The target was the ribosomal silencing factor RsfS from Deferribacterales.

Target sequence: MAEDTLLKDIVQFLDDKKAEHIEIYKIAEKSSLADYLVIATANSNTHANSLADFILHELKGKKIEPQGLDGYRVSKWICIDFGYILLNIMCEDERNYYNLESIWGGCTKIDASQFIEAPQKQN

Starting nanobody sequence: QVQLVESGGGSAQPGGSLRLSCAVSGSRFFPINLGWFRQAPGKQRELVARIDTSDDSTNYADSVKGRFTISRDNGWNTVYLQSNSLKPEDSAVYYCNVKALVIAEKERNDYWGQGTQVTVSS

Structure prediction before any mutation:
Amino acid sequence: MAEDTLLKDIVQFLDDKKAEHIEIYKIAEKSSLADYLVIATANSNTHANSLADFILHELKGKKIEPQGLDGYRVSKWICIDFGYILLNIMCEDERNYYNLESIWGGCTKIDASQFIEAPQKQN
Amino acid sequence: QVQLVESGGGSAQPGGSLRLSCAVSGSRFFPINLGWFRQAPGKQRELVARIDTSDDSTNYADSVKGRFTISRDNGWNTVYLQSNSLKPEDSAVYYCNVKALVIAEKERNDYWGQGTQVTVSS
């Protein structure tokens, strides 16, 4: 369905563009903010913005626009709100400092590798 | 952009009960813990009950243990305080509180409701 497709697309885009430590938390039980929290590490400000640019561009082509955007081009922590998915692209120091994982430690963690396909991404 | 709105306050007889509710809303914030504080005239604001979002662990003031119960709905949109065996010394303005990380602010701060009055007649 559309939900699985969007989550899969985001995770695939992150992996294609070399984001690291992609983690997915199913937060619907503990929050009305989203169904899924996605956290990924960028190696620099430039990389973080490039990830955001790529994902926003690809999803716009699919008629998917974010409901909100924080930190883009001004922070080492970019948050893109796609409604039921809250995507967080963070440089390593920012990710360690804010430790979002500790807030959601009681939630189900989904293995991101299940959404990543072999290099034939058009399949 | 965290907003908290308390309800359920009012008058009660000694030994009676009230259920307080706190509606929590906003966008792009991460709640860390939620709780209830109270302040009687001429006194400092004091913790009544707190619940941690990570593991549902709770903490109560000694003066309310066994009489008050903090709880929440599944989505953390509402936090409740079931206040049983009420005493005149429980009379106060009750405030809902959330400690949250607001993404745009990038800091962990406390946010407060405007309060709801609880009055237990003597």
């Amino acid at each position: 369905m559309a939900e699985d497709t969007l989550l899969k697309d985001i995770v695939q885009f992150l992996d294609d563009k070399k984001a690291e430590h992609i983690e997915i938390y199913k937060i619907a039980e503990k929050s009305s903010l989203a169904d899924y929290l996605v956290i990924a590490t960028a190696n620099s400000n430039t990389h973080a913005n490039s990830l955001a640019d790529f994902i926003l561009h690809e999803l716009k082509g699919k008629k998917i626009e974010p409901q909100g955007l924080d930190g883009y081009r001004v922070s080492k922590w970019i948050c893109i709100d796609f409604g039921y998915i809250l995507l967080n692209i963070m440089c390593e120091d920012e990710r360690n400092y804010y430790n979002l994982e500790s807030i959601w430690g009681g939630c189900t963690k989904i293995d991101a590798s299940q959404f990543i396909e072999a290099p034939q991404k058009q399949n | 952009q965290v907003q908290l709105v308390e309800s359920g306050g009012g008058s009660a007889q000694p030994g009676g009960s009230l259920r307080l509710s706190c509606a929590v809303s906003g966008s792009r914030f991460f709640p860390i813990n939620l709780g209830w504080f109270r302040q009687a005239p001429g006194k400092q604001r004091e913790l009544v009950a707190r619940i941690d979002t990570s593991d549902d662990s709770t903490n109560y003031a000694d003066s309310v243990k066994g009489r008050f119960t903090i709880s929440r709905d599944n989505g953390w949109n509402t936090v409740y305080l079931q206040s049983n065996s009420l005493k005149p010394e429980d009379s106060a303005v009750y405030y809902c509180n959330v400690k949250a990380l607001v993404i745009a602010e990038k800091e962990r701060n406390d946010y407060w409701g405007q309060g709801t009055q609880v009055t237990v007649s003597s």

All structures and all changes in binding described here were computed predictions, and none was checked by measurement.

The first variant, F30V+R108A, gave a large predicted loss against the starting design, and no reliable bound structure emerged. In CDR1, F30 had rested against the target's L37, W77, L86, L100, I103 and W104, while R108 in CDR3 had hydrogen-bonded to the backbone of target Y98. Valine was probably too small for so broad a hydrophobic surface, although the loss of the arginine may also have mattered.

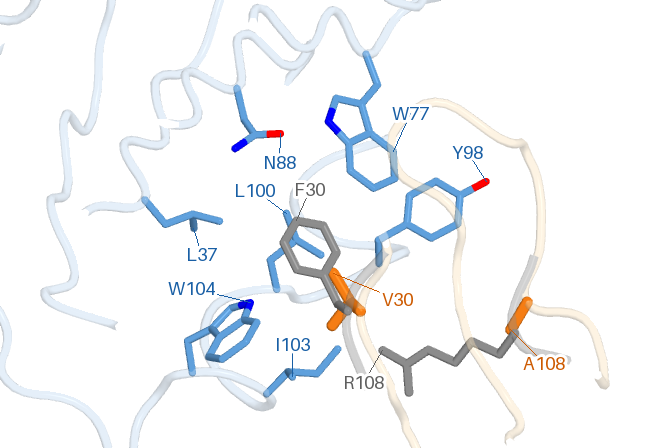
F30V+R108A near target L37, W77, Y98 and W104, with old side chains in gray, new ones in orange and target residues in blue. In every panel, a dashed line is a polar contact in that particular model; some don't hold up in repeat predictions, and the text doesn't count them.

T53N+R108W, also made on the starting design, was predicted to be helpful. In CDR2, N53 kept the threonine's backbone hydrogen bond to target K30 and added a bond to the backbone of target I103. W108 traded the arginine's hydrogen bond for packing against the target's helical Y97 and Y98. Either the longer reach of the amide or the aromatic contact could have been responsible, and both were carried forward in the best design so far.

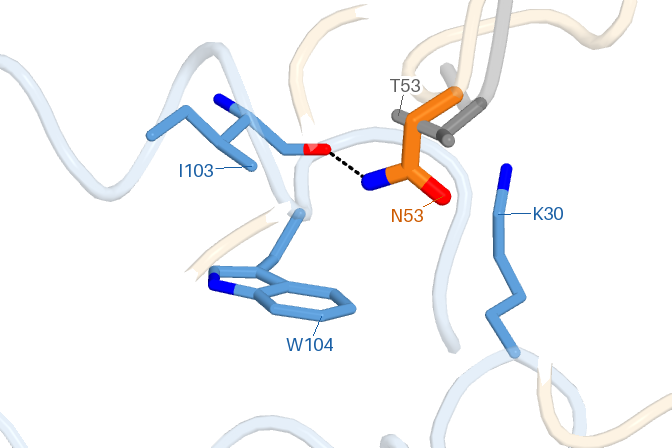
T53N with target K30, I103 and W104.

On that background, D55W+N109G was predicted to be very damaging. The binder's D55, in CDR2, had only grazed target K30, and N109, in CDR3, had no consistent partner on the target. The variant could not be placed with confidence, and those sparse contacts did not explain why.

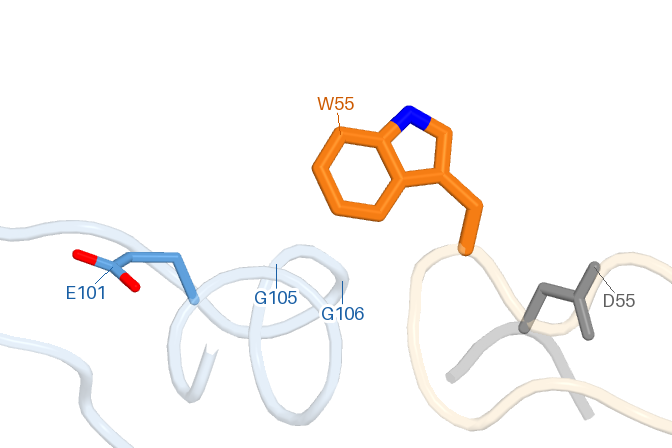
D55W with target E101, G105 and G106.

For D55W+A104S, predicted binding was likewise much weaker than for the best design so far, with no dependable model of the complex. The binder's A104, in CDR3, had merely brushed target D70, so again no lost contact accounted for the result.

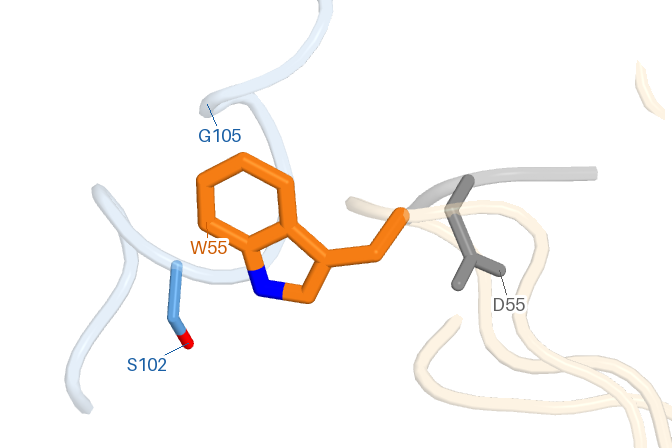
D55W beside target S102 and G105.

P31L+D55W produced a predicted gain. Here W55 lay against the target's loop residues G105 and G106 and made a main-chain hydrogen bond with G105. Glycines leave the backbone exposed, which suits a flat indole ring. In CDR1, P31 had packed against target W104, whereas L31 only skimmed target I103. Since D55W had fared badly with other partners, either those partners were harmful or the tryptophan needed the change at position 31, perhaps to let CDR1 adjust. This became the best design so far.

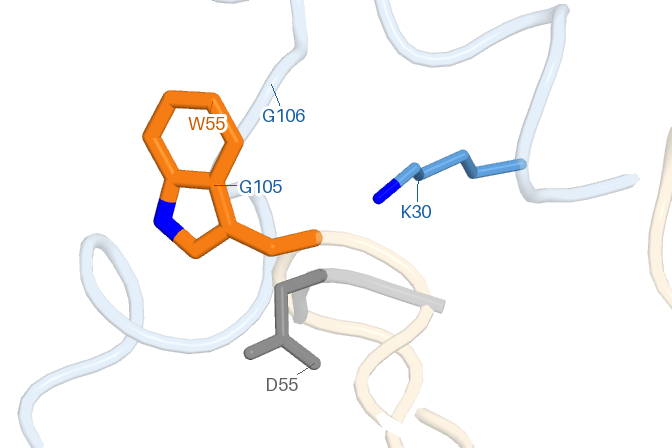
D55W with target K30, G105 and G106.

The predicted effect of W55Q+L101I was negative, and neither replacement was kept. Q55 made only glancing contact with the target's glycines and lacked the hydrogen bond to G105. In CDR3, L101 had touched both W77 and Y98 of the target, but I101 retained only W77. Packing thinned at both sites, so either could have contributed.

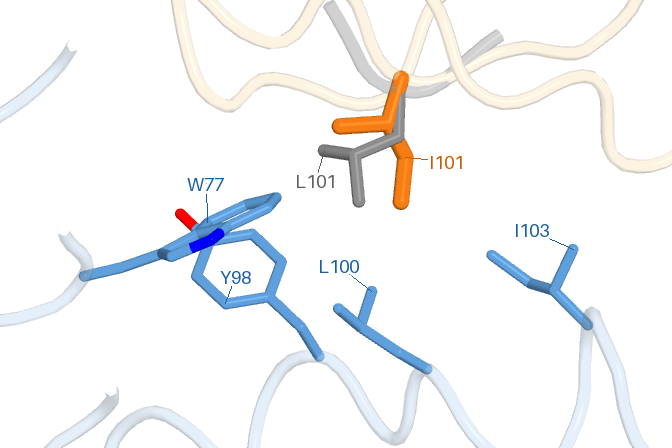
L101I among target W77, Y98, L100 and I103.

R28V+I32V, both in CDR1, brought a large predicted loss and left the binding mode uncertain. R28 had formed a salt bridge with target D81 and a hydrogen bond to the backbone of target Q67, while I32 had leaned on target I103. Valine could supply neither of the arginine's polar interactions, a plausible cause, though not an isolated one.

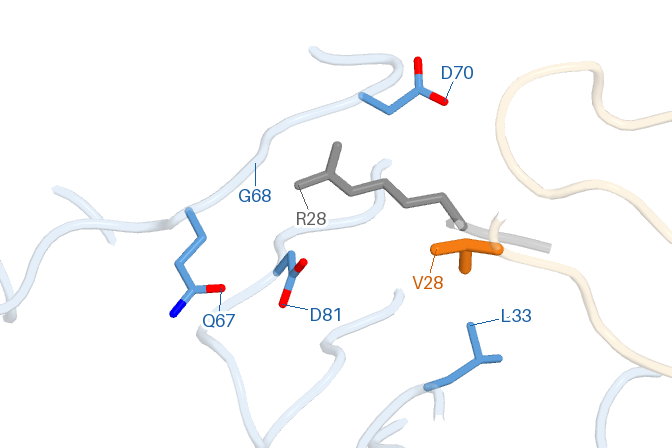
R28V with target L33, Q67, D70 and D81.

I32P+K106R was predicted to be advantageous. In CDR3, K106 had packed against target W77 and Y98 and bonded to Y98 through its own backbone. R106 kept that bond, packed against target S75 and W77, and added hydrogen bonds to S75 and the W77 backbone. P32 hardly reached target I103. The guanidinium group, which can donate hydrogen bonds in several directions, seemed the likelier source of the gain, but proline may also have helped shape CDR1. Both replacements entered the best design so far.

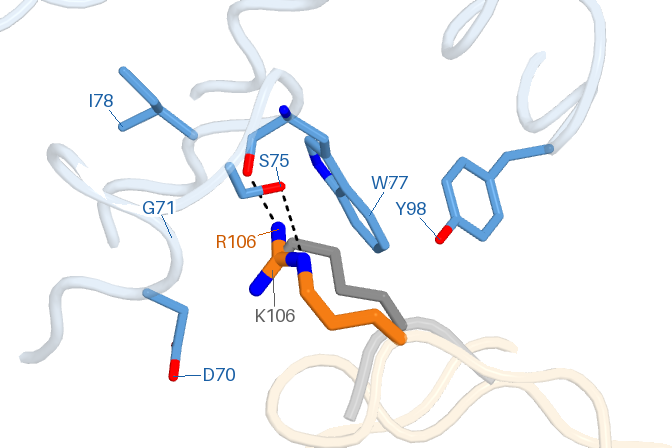
K106R with target S75, W77 and Y98.

With S54M+L101Y, predicted binding was much weaker, and no trustworthy arrangement was found. S54 in CDR2 had shared a main-chain hydrogen bond with target I103, and the binder's L101 had fitted against target W77 and Y98. Both replacements added bulk, so crowding at either site was a possible explanation.

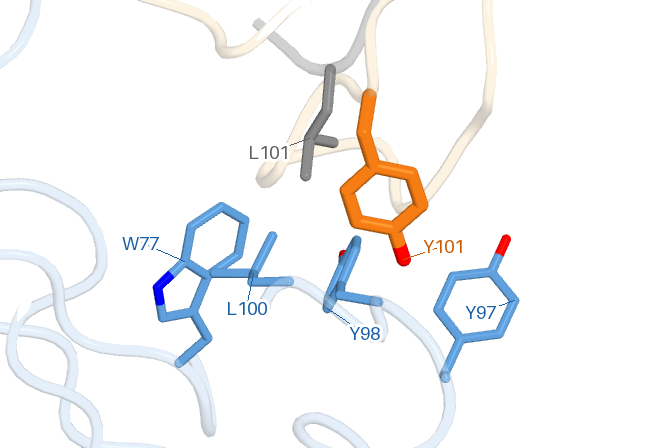
L101Y, laid onto the earlier design's pose, with target W77, Y97, Y98 and L100.

R28D+F29L was predicted to be very harmful, and its complex could not be modelled reliably. The binder's F29 had scarcely touched target L33, whereas R28 had packed against L33 and paired with target D81. An aspartate there would face a like charge, which made the charge reversal the stronger suspect.

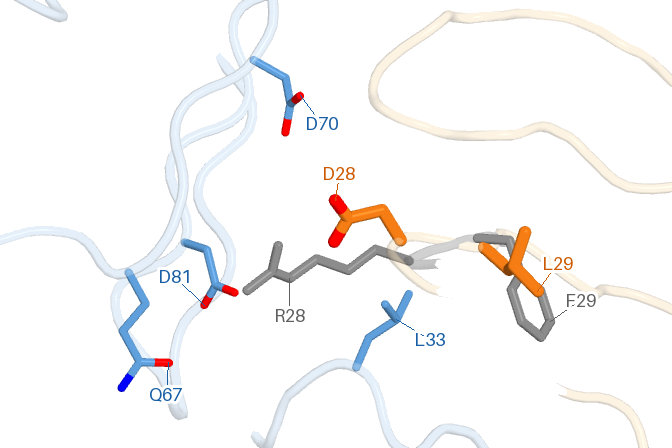
R28D+F29L, superimposed on the earlier design's pose, with target L33, Q67, D70 and D81.

N53Y+R106K had a strongly negative predicted effect. N53 had hydrogen-bonded to target K30 and nestled against K30 and I103, but Y53 found no lasting contact. K106 kept only the packing against target S75. The nanobody shifted, and its S54 and W55 lost their main-chain bonds to target I103 and G105. Because lysine at 106 had served in earlier designs, I suspected that the bulky tyrosine had dislodged CDR2.

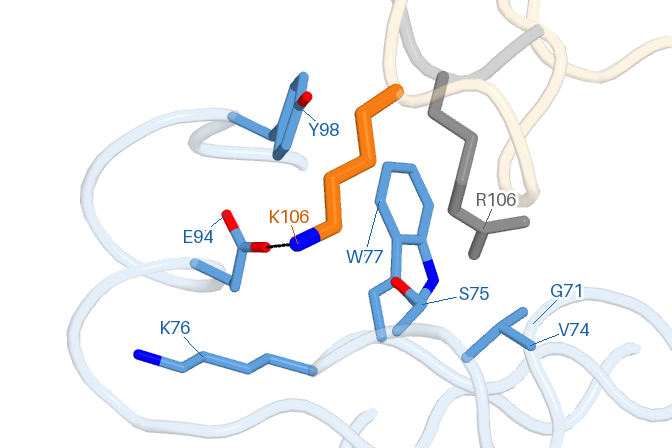
R106K with target S75, W77 and Y98.

R28Y+W55D led to a large predicted loss. Y28 hydrogen-bonded to target D81 and packed against D81 and L86, but a neutral ring could not preserve the salt bridge. D55 gave up the target's glycine loop and only brushed K30. A new salt bridge between binder R106 and target D70 apparently did not compensate.

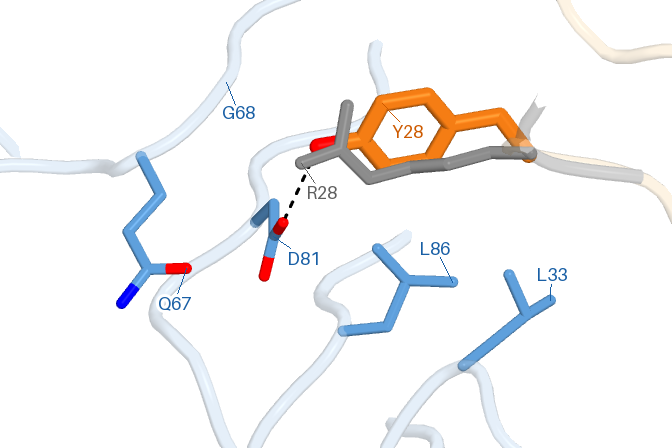
R28Y with target L33, D81 and L86.

L101I+I103V was predicted to be highly damaging, with no convincing bound structure. The binder's I103 had sat on the target's strand residues D70, W77 and C79, while L101 covered target W77 and Y98. Both replacements were conservative, which suggested that this part of CDR3 depended on side-chain length and branching as well as hydrophobicity.

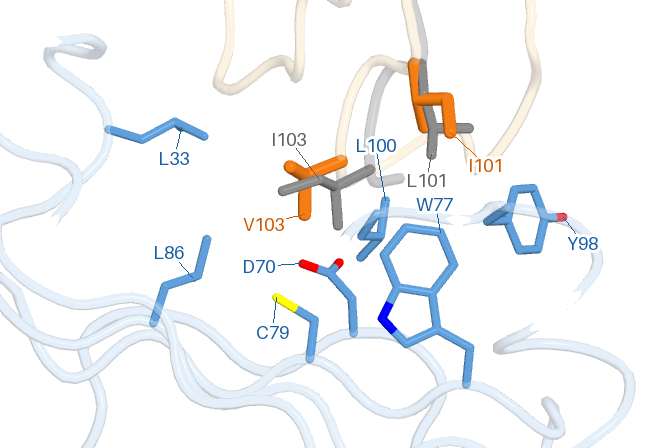
L101I+I103V with target D70, W77, C79 and Y98.

Predicted binding for D56T+A104V was far weaker than for the best design so far, and the variant's position on the target was unresolved. D56 in CDR2 had formed a salt bridge with target K30, which threonine could not reproduce. The binder's A104 had been only marginally in contact with target D70, though a branched valine might have disturbed CDR3.

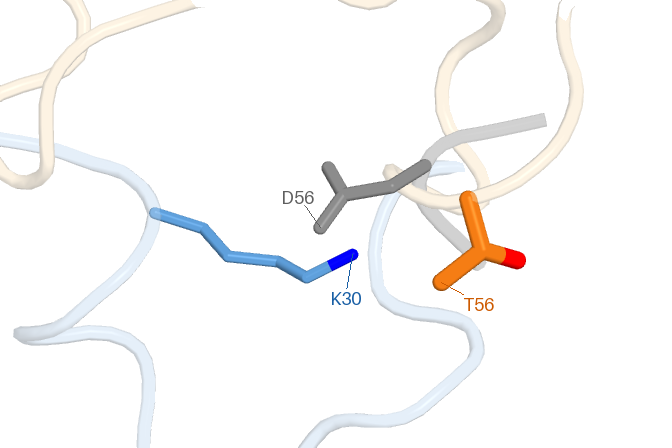
D56T, laid onto the earlier design's pose, beside target K30.

D56E+L101V also gave a large predicted loss and no secure placement. Glutamate kept the charge that had paired with target K30 but lengthened the side chain, while valine shortened the reach toward target W77 and Y98. Either geometry could have been at fault, although the result matched the other losses that involved replacing L101.

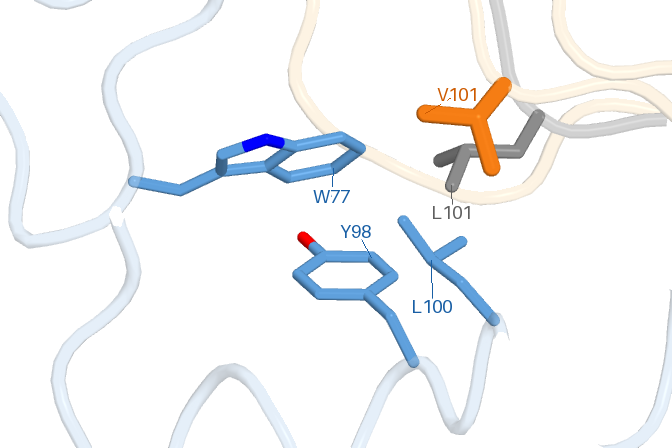
L101V with target W77, Y98 and L100.

For N53I+W55D, the predicted effect was strongly negative. I53 kept its backbone bond to target K30 and packed against K30, I103 and W104, but its side chain could not hydrogen-bond. D55 again abandoned target G105 and G106. Nearby, binder S54 lost its bond to target I103, and binder D56 its salt bridge to K30. The extra hydrophobic contact seemed a poor exchange for this CDR2 network.

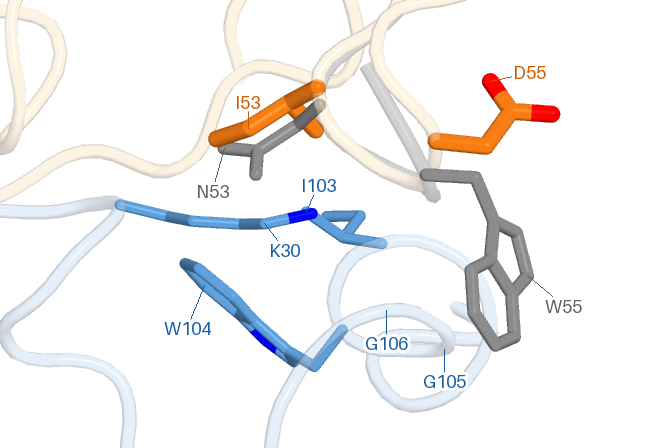
N53I+W55D with target K30, I103, W104, G105 and G106.

R28T+S54I was predicted to be severely harmful, and the resulting complex was too uncertain to interpret. Threonine removed the charge that had met target D81, and isoleucine put a branched group where CDR2 had approached the backbone of target I103. Their effects could not be separated.

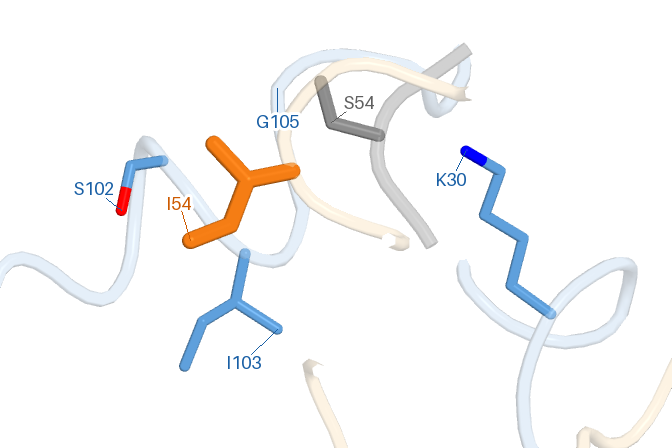
S54I with target K30, S102, I103 and G105.

R28I+W55D made predicted binding much weaker. I28 packed against target L33, D81 and L86 without a salt bridge, and D55 lost the tryptophan's hold on the glycine loop. The binder's N53 also lost its packing against target K30 and I103. New interactions from binder N77 to target S32 and from binder R106 to target D70 were evidently insufficient.

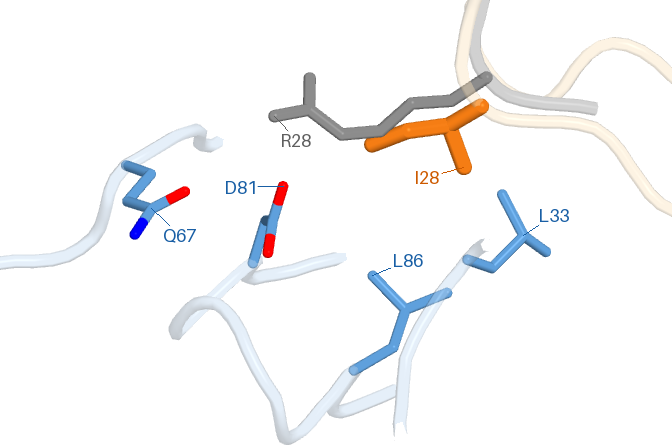
R28I with target L33, Q67, D81 and L86.

The best design overall therefore carried P31L+I32P+T53N+D55W+K106R+R108W. Its predicted binding was much stronger than that of the starting nanobody, and its interface was modelled with confidence.

Final sequence: QVQLVESGGGSAQPGGSLRLSCAVSGSRFFLPNLGWFRQAPGKQRELVARIDNSWDSTNYADSVKGRFTISRDNGWNTVYLQSNSLKPEDSAVYYCNVKALVIAEREWNDYWGQGTQVTVSS

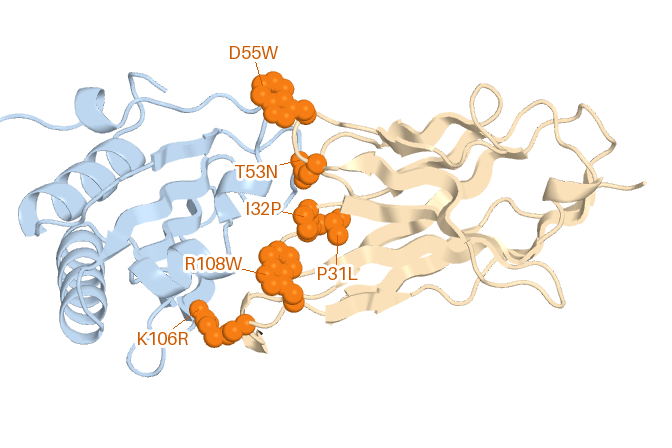
The whole final complex, with the target in pale blue, the binder in pale orange and the side chains that differ from the start as orange spheres.

Taken together, the predictions favored a closely fitted hydrophobic center with polar contacts around it. The center called for a large aromatic side chain at binder position 30, where phenylalanine spanned target L33, L37, W77, L86, L100, I103 and W104, together with leucine at binder position 101 and isoleucine at 103 against target W77. Around these, the favored binder had arginine at 28 for target D81, arginine at 106 for target S75 and the W77 backbone, and aspartate at 56 for target K30. In CDR2 it also had small polar residues at 53 and 54 and tryptophan at 55 over the target's glycines, although that tryptophan appeared in a predicted gain only alongside L31. Framework residues R72, G75 and W76 met target E29 and K30 but were never varied.

The predictions argued against removing the positive charge at 28, shrinking F30, reshaping the binder's L101 or I103, putting bulky hydrophobic residues at 53 or 54, altering D56, or giving up W55 once it was established. Because replacements always came in pairs, each preference remained an inference, best supported at positions 28, 55 and 101, where departures from arginine, tryptophan and leucine repeatedly accompanied predicted losses.